# Mutating a minibinder against a bacterial ABM domain protein

The target, a bacterial ABM domain-containing protein: MAIVVKYDVQGMDASRYDEIIRQLAAIGQGEPDGRMYHICYGDSERLQVIDVFEDYDRLNAFGQQLLPILQRLGIEVQPEAIEVYNIIEGRAD

The starting design, an 89-residue minibinder: SEAEKIRFELMMRMYNVFYRAAQEPGGPEEALASLRESAEGYSSETVEALLDAAENFARLAREAGDEDLAELFESAREILAEILREQRQ

Predicted complex (target, then binder):
């Protein structure tokens, strides 16, 4: 059962987002196993993130790597995990 | 499932609470007591998931050089292991 994760970060600008991504990549978690989609959206001063994971096991494994990074950066998130009902891939040229 | 969602939420809460507790006088003792009280009511699957997470968080904290946080999560792991053994009897 795939899982949508809405991170709902407050006040995340591009520099904070880029730092999180850099630190994840540094520990081999830039493309974590079982993350189907990573979508960062919004204005560069108010970014939000949605991830889609293939199951809770993969989400939990990634979350355990992510939480220490966020805390050391002083970033608090309250991720909401929502089970996916359906995914339909679109066409984009 | 709802049970898997709850386990994910509890894992996140344990980390956030324990990280803060490690930085406060008396915080570690309070966090461990709260964990023991809460975990006595969890299913064996939930206790096992939190035990595995605590073990991993202790390792990551030690690798980052945060010995106080590492010791706190190791203590959490020991509590959860004790509870899990009691549930399996």
């Amino acid at each position: 059962m795939a899982i949508v994760v809405k991170y709902d970060v407050q006040g995340m600008d591009a520099s904070r987002y880029d730092e999180i991504i850099r630190q994840l990549a540094a520990i081999g978690q830039g493309e974590p196993d079982g993350r189907m989609y990573h979508i960062c959206y919004g204005d560069s001063e108010r970014l939000q993130v949605i991830d889609v994971f293939e199951d809770y096991d993969r989400l939990n494994a990634f979350g355990q790597q992510l939480l220490p990074i966020l805390q050391r950066l002083g970033i608090e998130v309250q991720p909401e995990a929502i089970e996916v009902y359906n995914i339909i891939e679109g066409r984009a040229d | 499932s709802e049970a898997e969602k709850i386990r994910f939420e509890l894992m996140m809460r344990m980390y956030n609470v324990f990280y803060r507790a490690a930085q406060e006088p008396g915080g570690p003792e309070e966090a461990l007591a709260s964990l023991r009280e809460s975990a006595e009511g969890y299913s064996s699957e939930t206790v096992e998931a939190l035990l595995d997470a605590a073990e991993n968080f202790a390792r990551l904290a030690r690798e980052a050089g945060d010995e106080d946080l590492a010791e706190l999560f190791e203590s959490a792991r020991e509590i959860l292991a004790e509870i899990l053994r009691e549930q399996r009897q």

The site ran along a helical stretch of the target from Y56 to R72 and took in nearby loop and strand residues, including V77, P79, A81 and E83. It mixed nonpolar surface, such as L59 and L67, with the amides of N60, Q64 and Q71. The binder met it mainly through helix 1, supported by helix 3.

Every structure and binding verdict here was computed, and none was measured. Each mutant was built on, and compared with, the best binder so far, called the incumbent.

## 1. M11Q + N16Q

In helix 1, M11 lay against target N60 and Q64, while N16 hydrogen-bonded to target Q71. Computed binding went up, making this mutant the incumbent. Q11 hydrogen-bonded to N60 and Q64, and the longer Q16 touched target L67 and Q71 while bonding to the backbone of V77. Better polar pairing may have helped, though the pair left each mutation's share unclear.

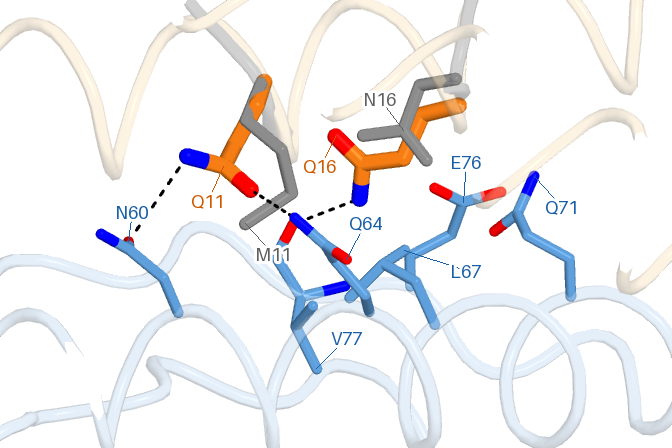
M11Q and N16Q, with old side chains gray, new ones orange, and target N60, Q64, L67, Q71 and V77 blue. Only one of the repeated predictions is pictured each time, with dashes for its possible hydrogen bonds; the text goes by what most predictions agree on, which may be fewer bonds.

## 2. K5F + R20Y

K5 formed a salt bridge with target E80 and bonded to the backbone of A81; R20 paired with target E76. The mutant scored far below the incumbent. F5 rested on A81 and Y20 hydrogen-bonded to target Q71, apparently a poor trade for the original contacts on this acidic edge.

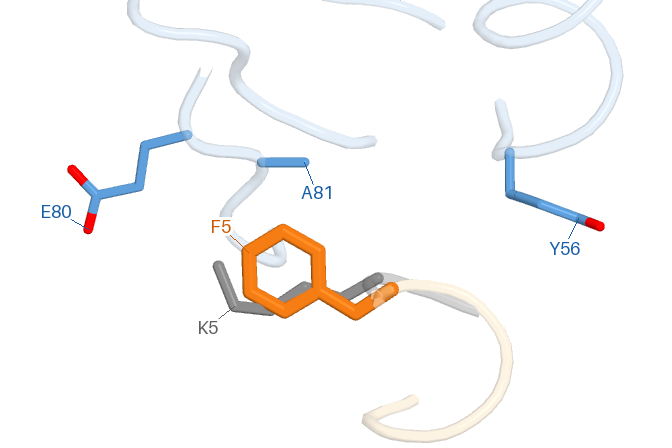
K5F beside target Y56, E80 and A81.

## 3. E4I + Y19F

E4 leaned on target Y56, near the like charge of E83, and Y19 touched target Q71 and R72. The calculation strongly disfavored the pair. The complex could not be modelled reliably, leaving no contacts to explain why.

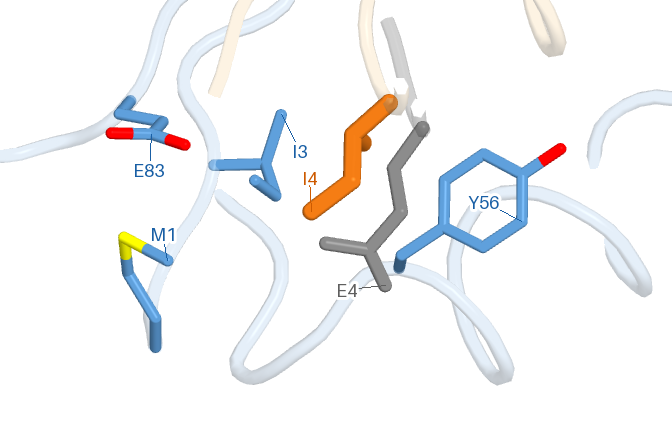
E4I with target M1, I3, Y56 and E83.

## 4. Y19R + R20A

These mutations replaced the ring against target Q71 and R72 and the arginine paired with target E76. Computed binding fell sharply. R19 still reached Q71, but A20 made no lasting contact. The lost salt bridge, the lost ring or a positive charge near R72 could each have contributed.

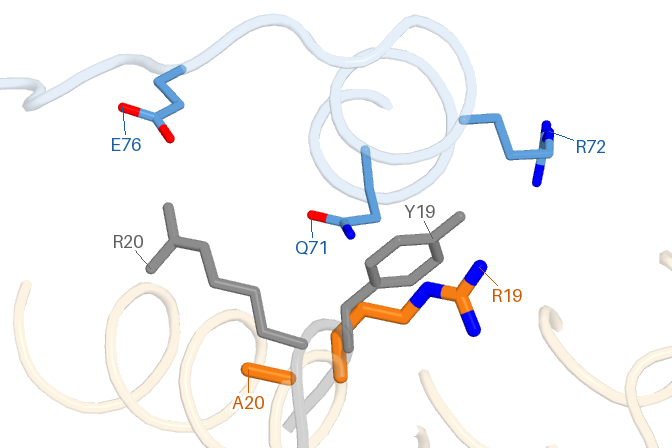
Y19R and R20A near target Q71, R72 and E76.

## 5. F8V

F8 nestled among target V5, Y56, L59, P79 and A81. Valine was predicted to be very harmful. It reached only Y56 and L59, suggesting that this hydrophobic patch needed a larger side chain. A new salt bridge from binder R7 to target D57 did not compensate.

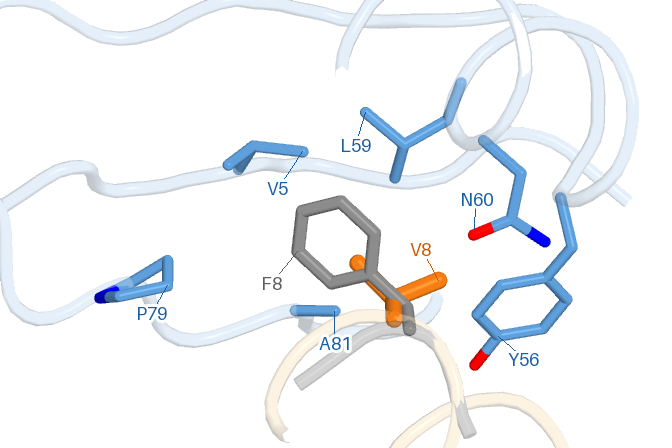
F8V among target V5, Y56, L59, P79 and A81.

## 6. K5R + M12V

K5 engaged target E80 and A81, while M12 stretched across target G63, Q64, L67 and P79. This mutant scored above the incumbent, and both mutations were carried forward. R5 only grazed target Y56 and A81, and V12 kept L67 and P79. The thinner contacts did not explain the gain, although compact valine may have fitted with less loss of flexibility.

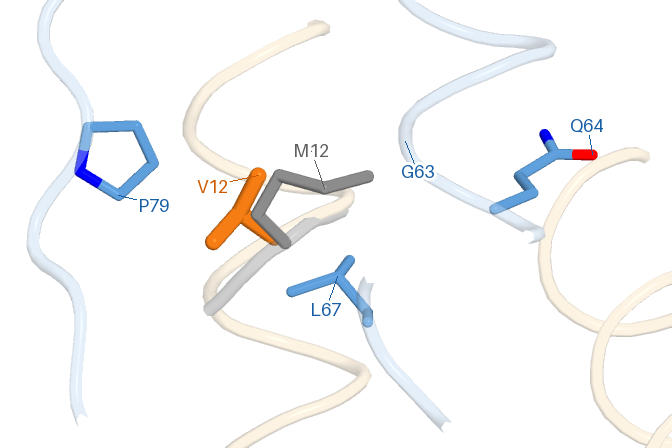
M12V facing target G63, Q64, L67 and P79.

## 7. E4V + N56K

E4 sat against target Y56, and binder N56, in helix 3, hydrogen-bonded to target Q64. Together the mutations were expected to reduce affinity greatly. Both new residues touched the same partners, but K56 lacked the hydrogen bond. That loss was one plausible cause, and the removal of glutamate another.

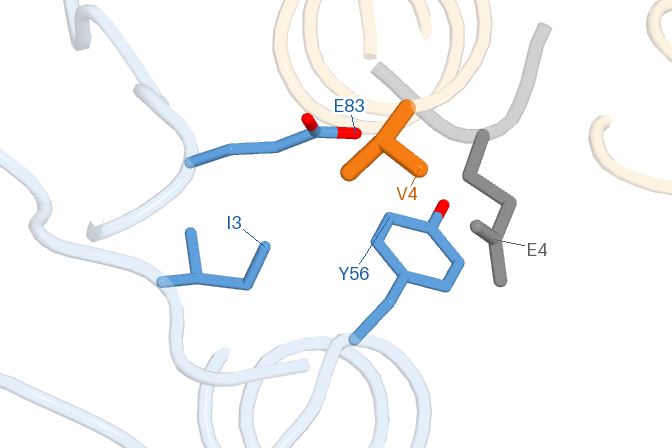
E4V near target I3, Y56 and E83.

## 8. Y19F + A64V

Y19 rested on target Q71, and binder A64, in helix 3, brushed target R72. Computed binding went down steeply. F19 and V64 kept essentially the same contacts, so these could not reveal whether the missing hydroxyl or the bulkier valine mattered.

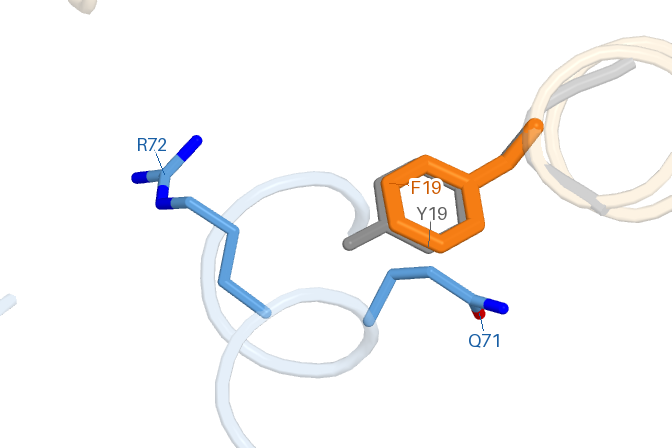
Y19F beside target Q71 and R72.

## 9. V12F

V12 covered target L67 and P79. Phenylalanine was disfavored by the calculation. The ring also reached target G63 and V77, but binder Q11 lost its packing against target N60. Extra bulk may have shifted the neighboring interface, a reminder that more contact need not mean a better fit.

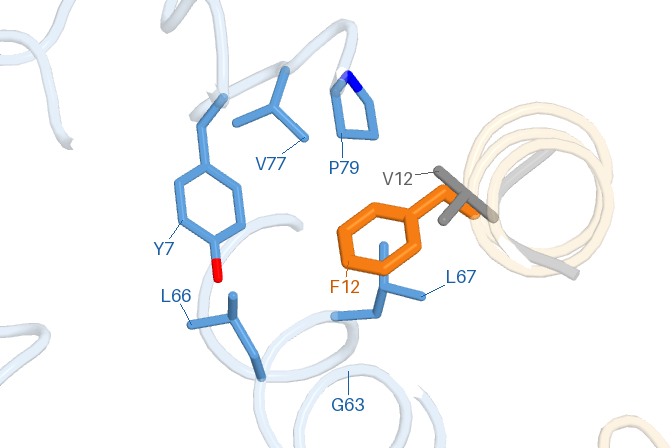
V12F among target G63, L67, V77 and P79.

## 10. N56H

Binder N56 hydrogen-bonded to target Q64. With histidine there, the design scored below the incumbent. H56 touched Q64 without bonding, and binder Q11 lost its packing on target N60. The same losses had accompanied lysine, suggesting that the small amide suited this spot better.

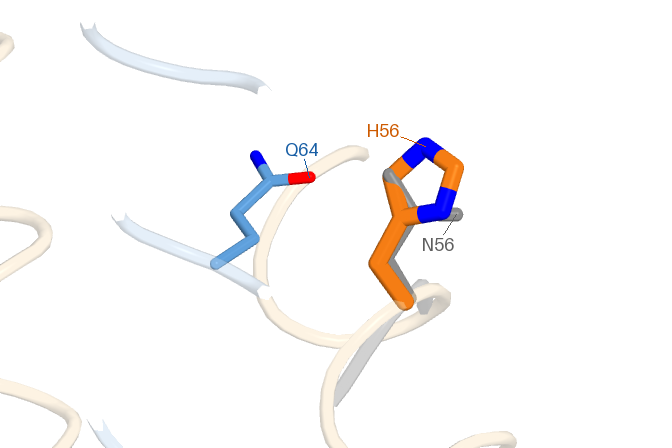
N56H next to target Q64.

## 11. Y15R + Y19E

Y15 lay across target L67, P68 and Q71, with Y19 also on Q71. The pair was predicted to be severely harmful. R15 retained only L67 and P68, while E19 stayed on Q71. Charged side chains probably covered this partly nonpolar surface less well than aromatic rings.

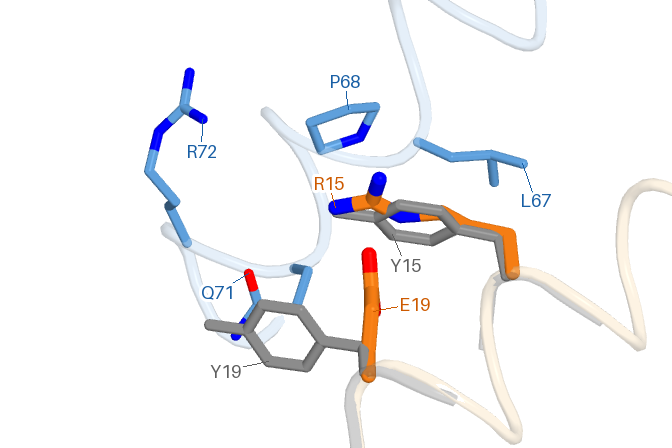
Y15R and Y19E along target L67, P68, Q71 and R72.

## 12. Q11M + L72F

Q11 hydrogen-bonded to target Q64 and the backbone of N60; binder L72, in helix 4, had no stable target contact. Computed binding hardly moved, and the incumbent stayed. M11 lay against Q64, and F72 remained off the interface. The hydrogen bonds at position 11 seemed dispensable.

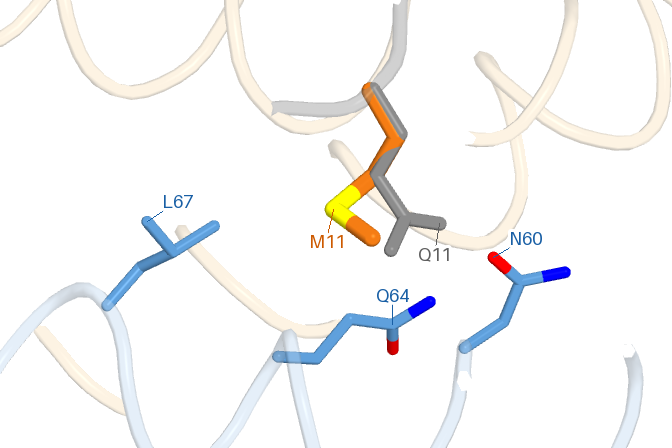
Q11M with target N60, Q64 and L67.

## 13. E4F + A53L

E4 contacted target Y56, while A53, in helix 3, just skimmed target Q64. The mutant scored far below the incumbent. F4 and L53 kept those partners, but binder F8 lost target A81 and binder Q11 lost its packing on target N60. The larger side chains may have nudged the binder out of position.

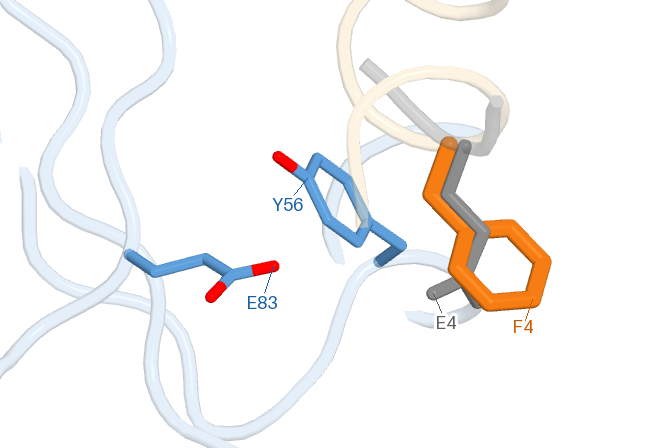
E4F beside target Y56 and E83.

## 14. F8L + L60I

F8 spanned target Y56, L59, P79 and A81, and binder L60, in helix 3, lightly touched target Q64 and Q65. These mutations were expected to reduce affinity. L8 held only L59, while I60 met target P68. As with F8V, poorer coverage of the hydrophobic patch was the likely cost, though L60I may have contributed.

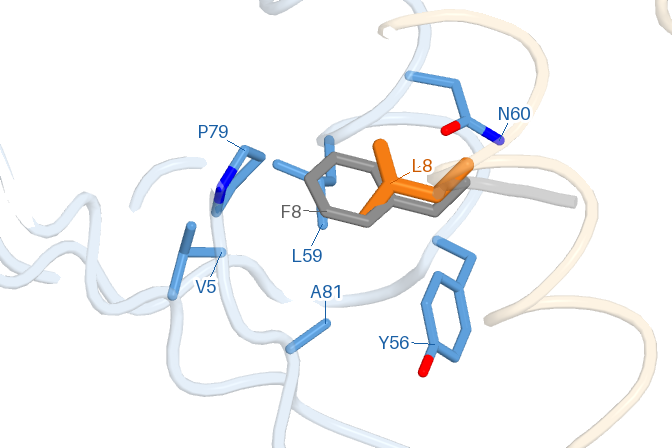
F8L among target Y56, L59, P79 and A81.

## 15. R5E + L60Q

Both binder residues made glancing contacts, R5 with target Y56 and A81, and L60 with target Q64 and Q65. The pair was heavily disfavored by the calculation. E5 remained marginal, and Q60 bonded to the backbone of Q64. Repulsion from target E80 and E83, or the loss of leucine's packing within the binder, might have been responsible.

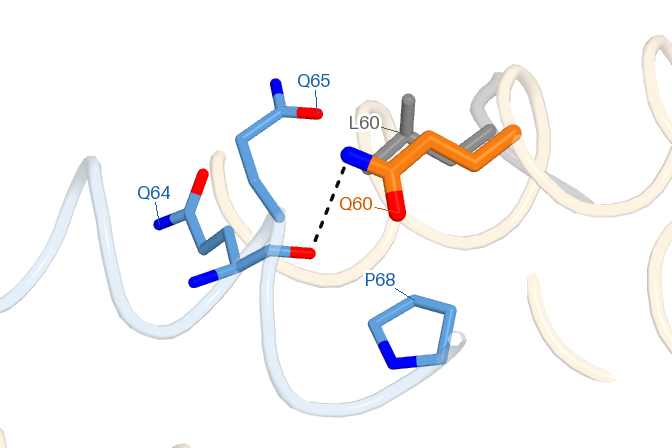
L60Q near target Q64, Q65 and P68.

## 16. A49H

A49, in helix 3, had no persistent contact with the target. Histidine was predicted to be helpful, and this mutant became the incumbent. H49 reached target N60, probably extending the interface across a gap that alanine was too short to span.

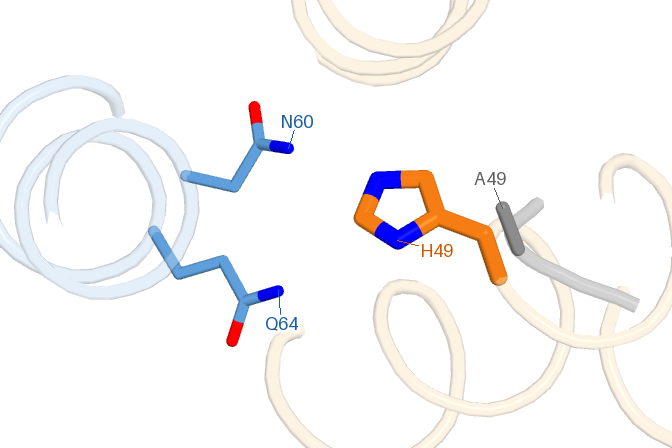
A49H with target N60 and Q64.

## 17. Q11M + E86R

Q11 touched and hydrogen-bonded to target N60 and Q64, whereas binder E86, in helix 4, lay outside the interface. The pair was predicted to be harmless but no real improvement, so it was not kept. M11 rested on target N60, G63 and Q64, and R86 found no steady partner. Methionine's packing again appeared to substitute for glutamine's hydrogen bonds.

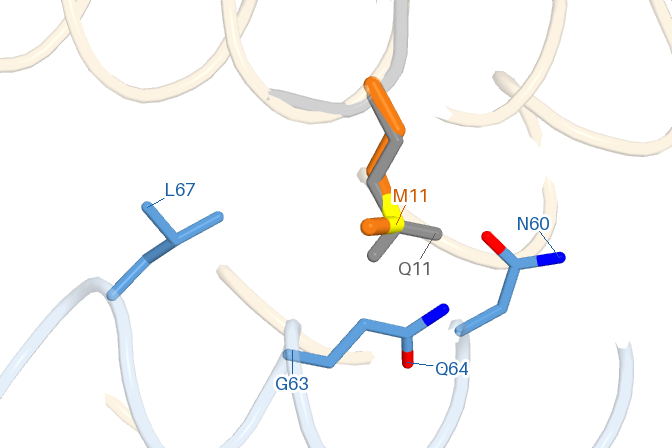
Q11M against target N60, G63, Q64 and L67.

## The final design

The best design was mutant 16, carrying K5R + M11Q + M12V + N16Q + A49H. Its computed binding was far above that of the starting design, and its interface was modelled with confidence.

Its sequence: SEAERIRFELQVRMYQVFYRAAQEPGGPEEALASLRESAEGYSSETVEHLLDAAENFARLAREAGDEDLAELFESAREILAEILREQRQ

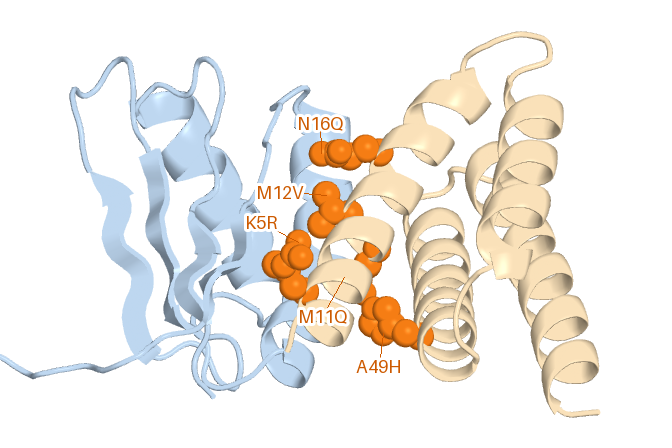
The final complex, with the target pale blue, the binder pale orange and side chains that differ from the start as orange spheres.

## What this target wants

The predictions favored a nonpolar face on binder helix 1: phenylalanine at 8 spanning target Y56, L59, P79 and A81, compact valine at 12 on target L67 and P79, and tyrosines at 15 and 19 around target Q71. Beside these, they favored binder Q16 bonding to the backbone of target V77, binder N56 bonding to target Q64, and binder H49 against target N60. Position 11 appeared to accept glutamine or methionine.

The clearest things to avoid, each disfavored on its own, were a small residue at 8, a bulky ring at 12 and histidine at 56. The calculation also favored keeping binder E4, Y15, Y19 and positive charges at 5 and 20, but that evidence came from paired mutations, so their individual importance remained uncertain.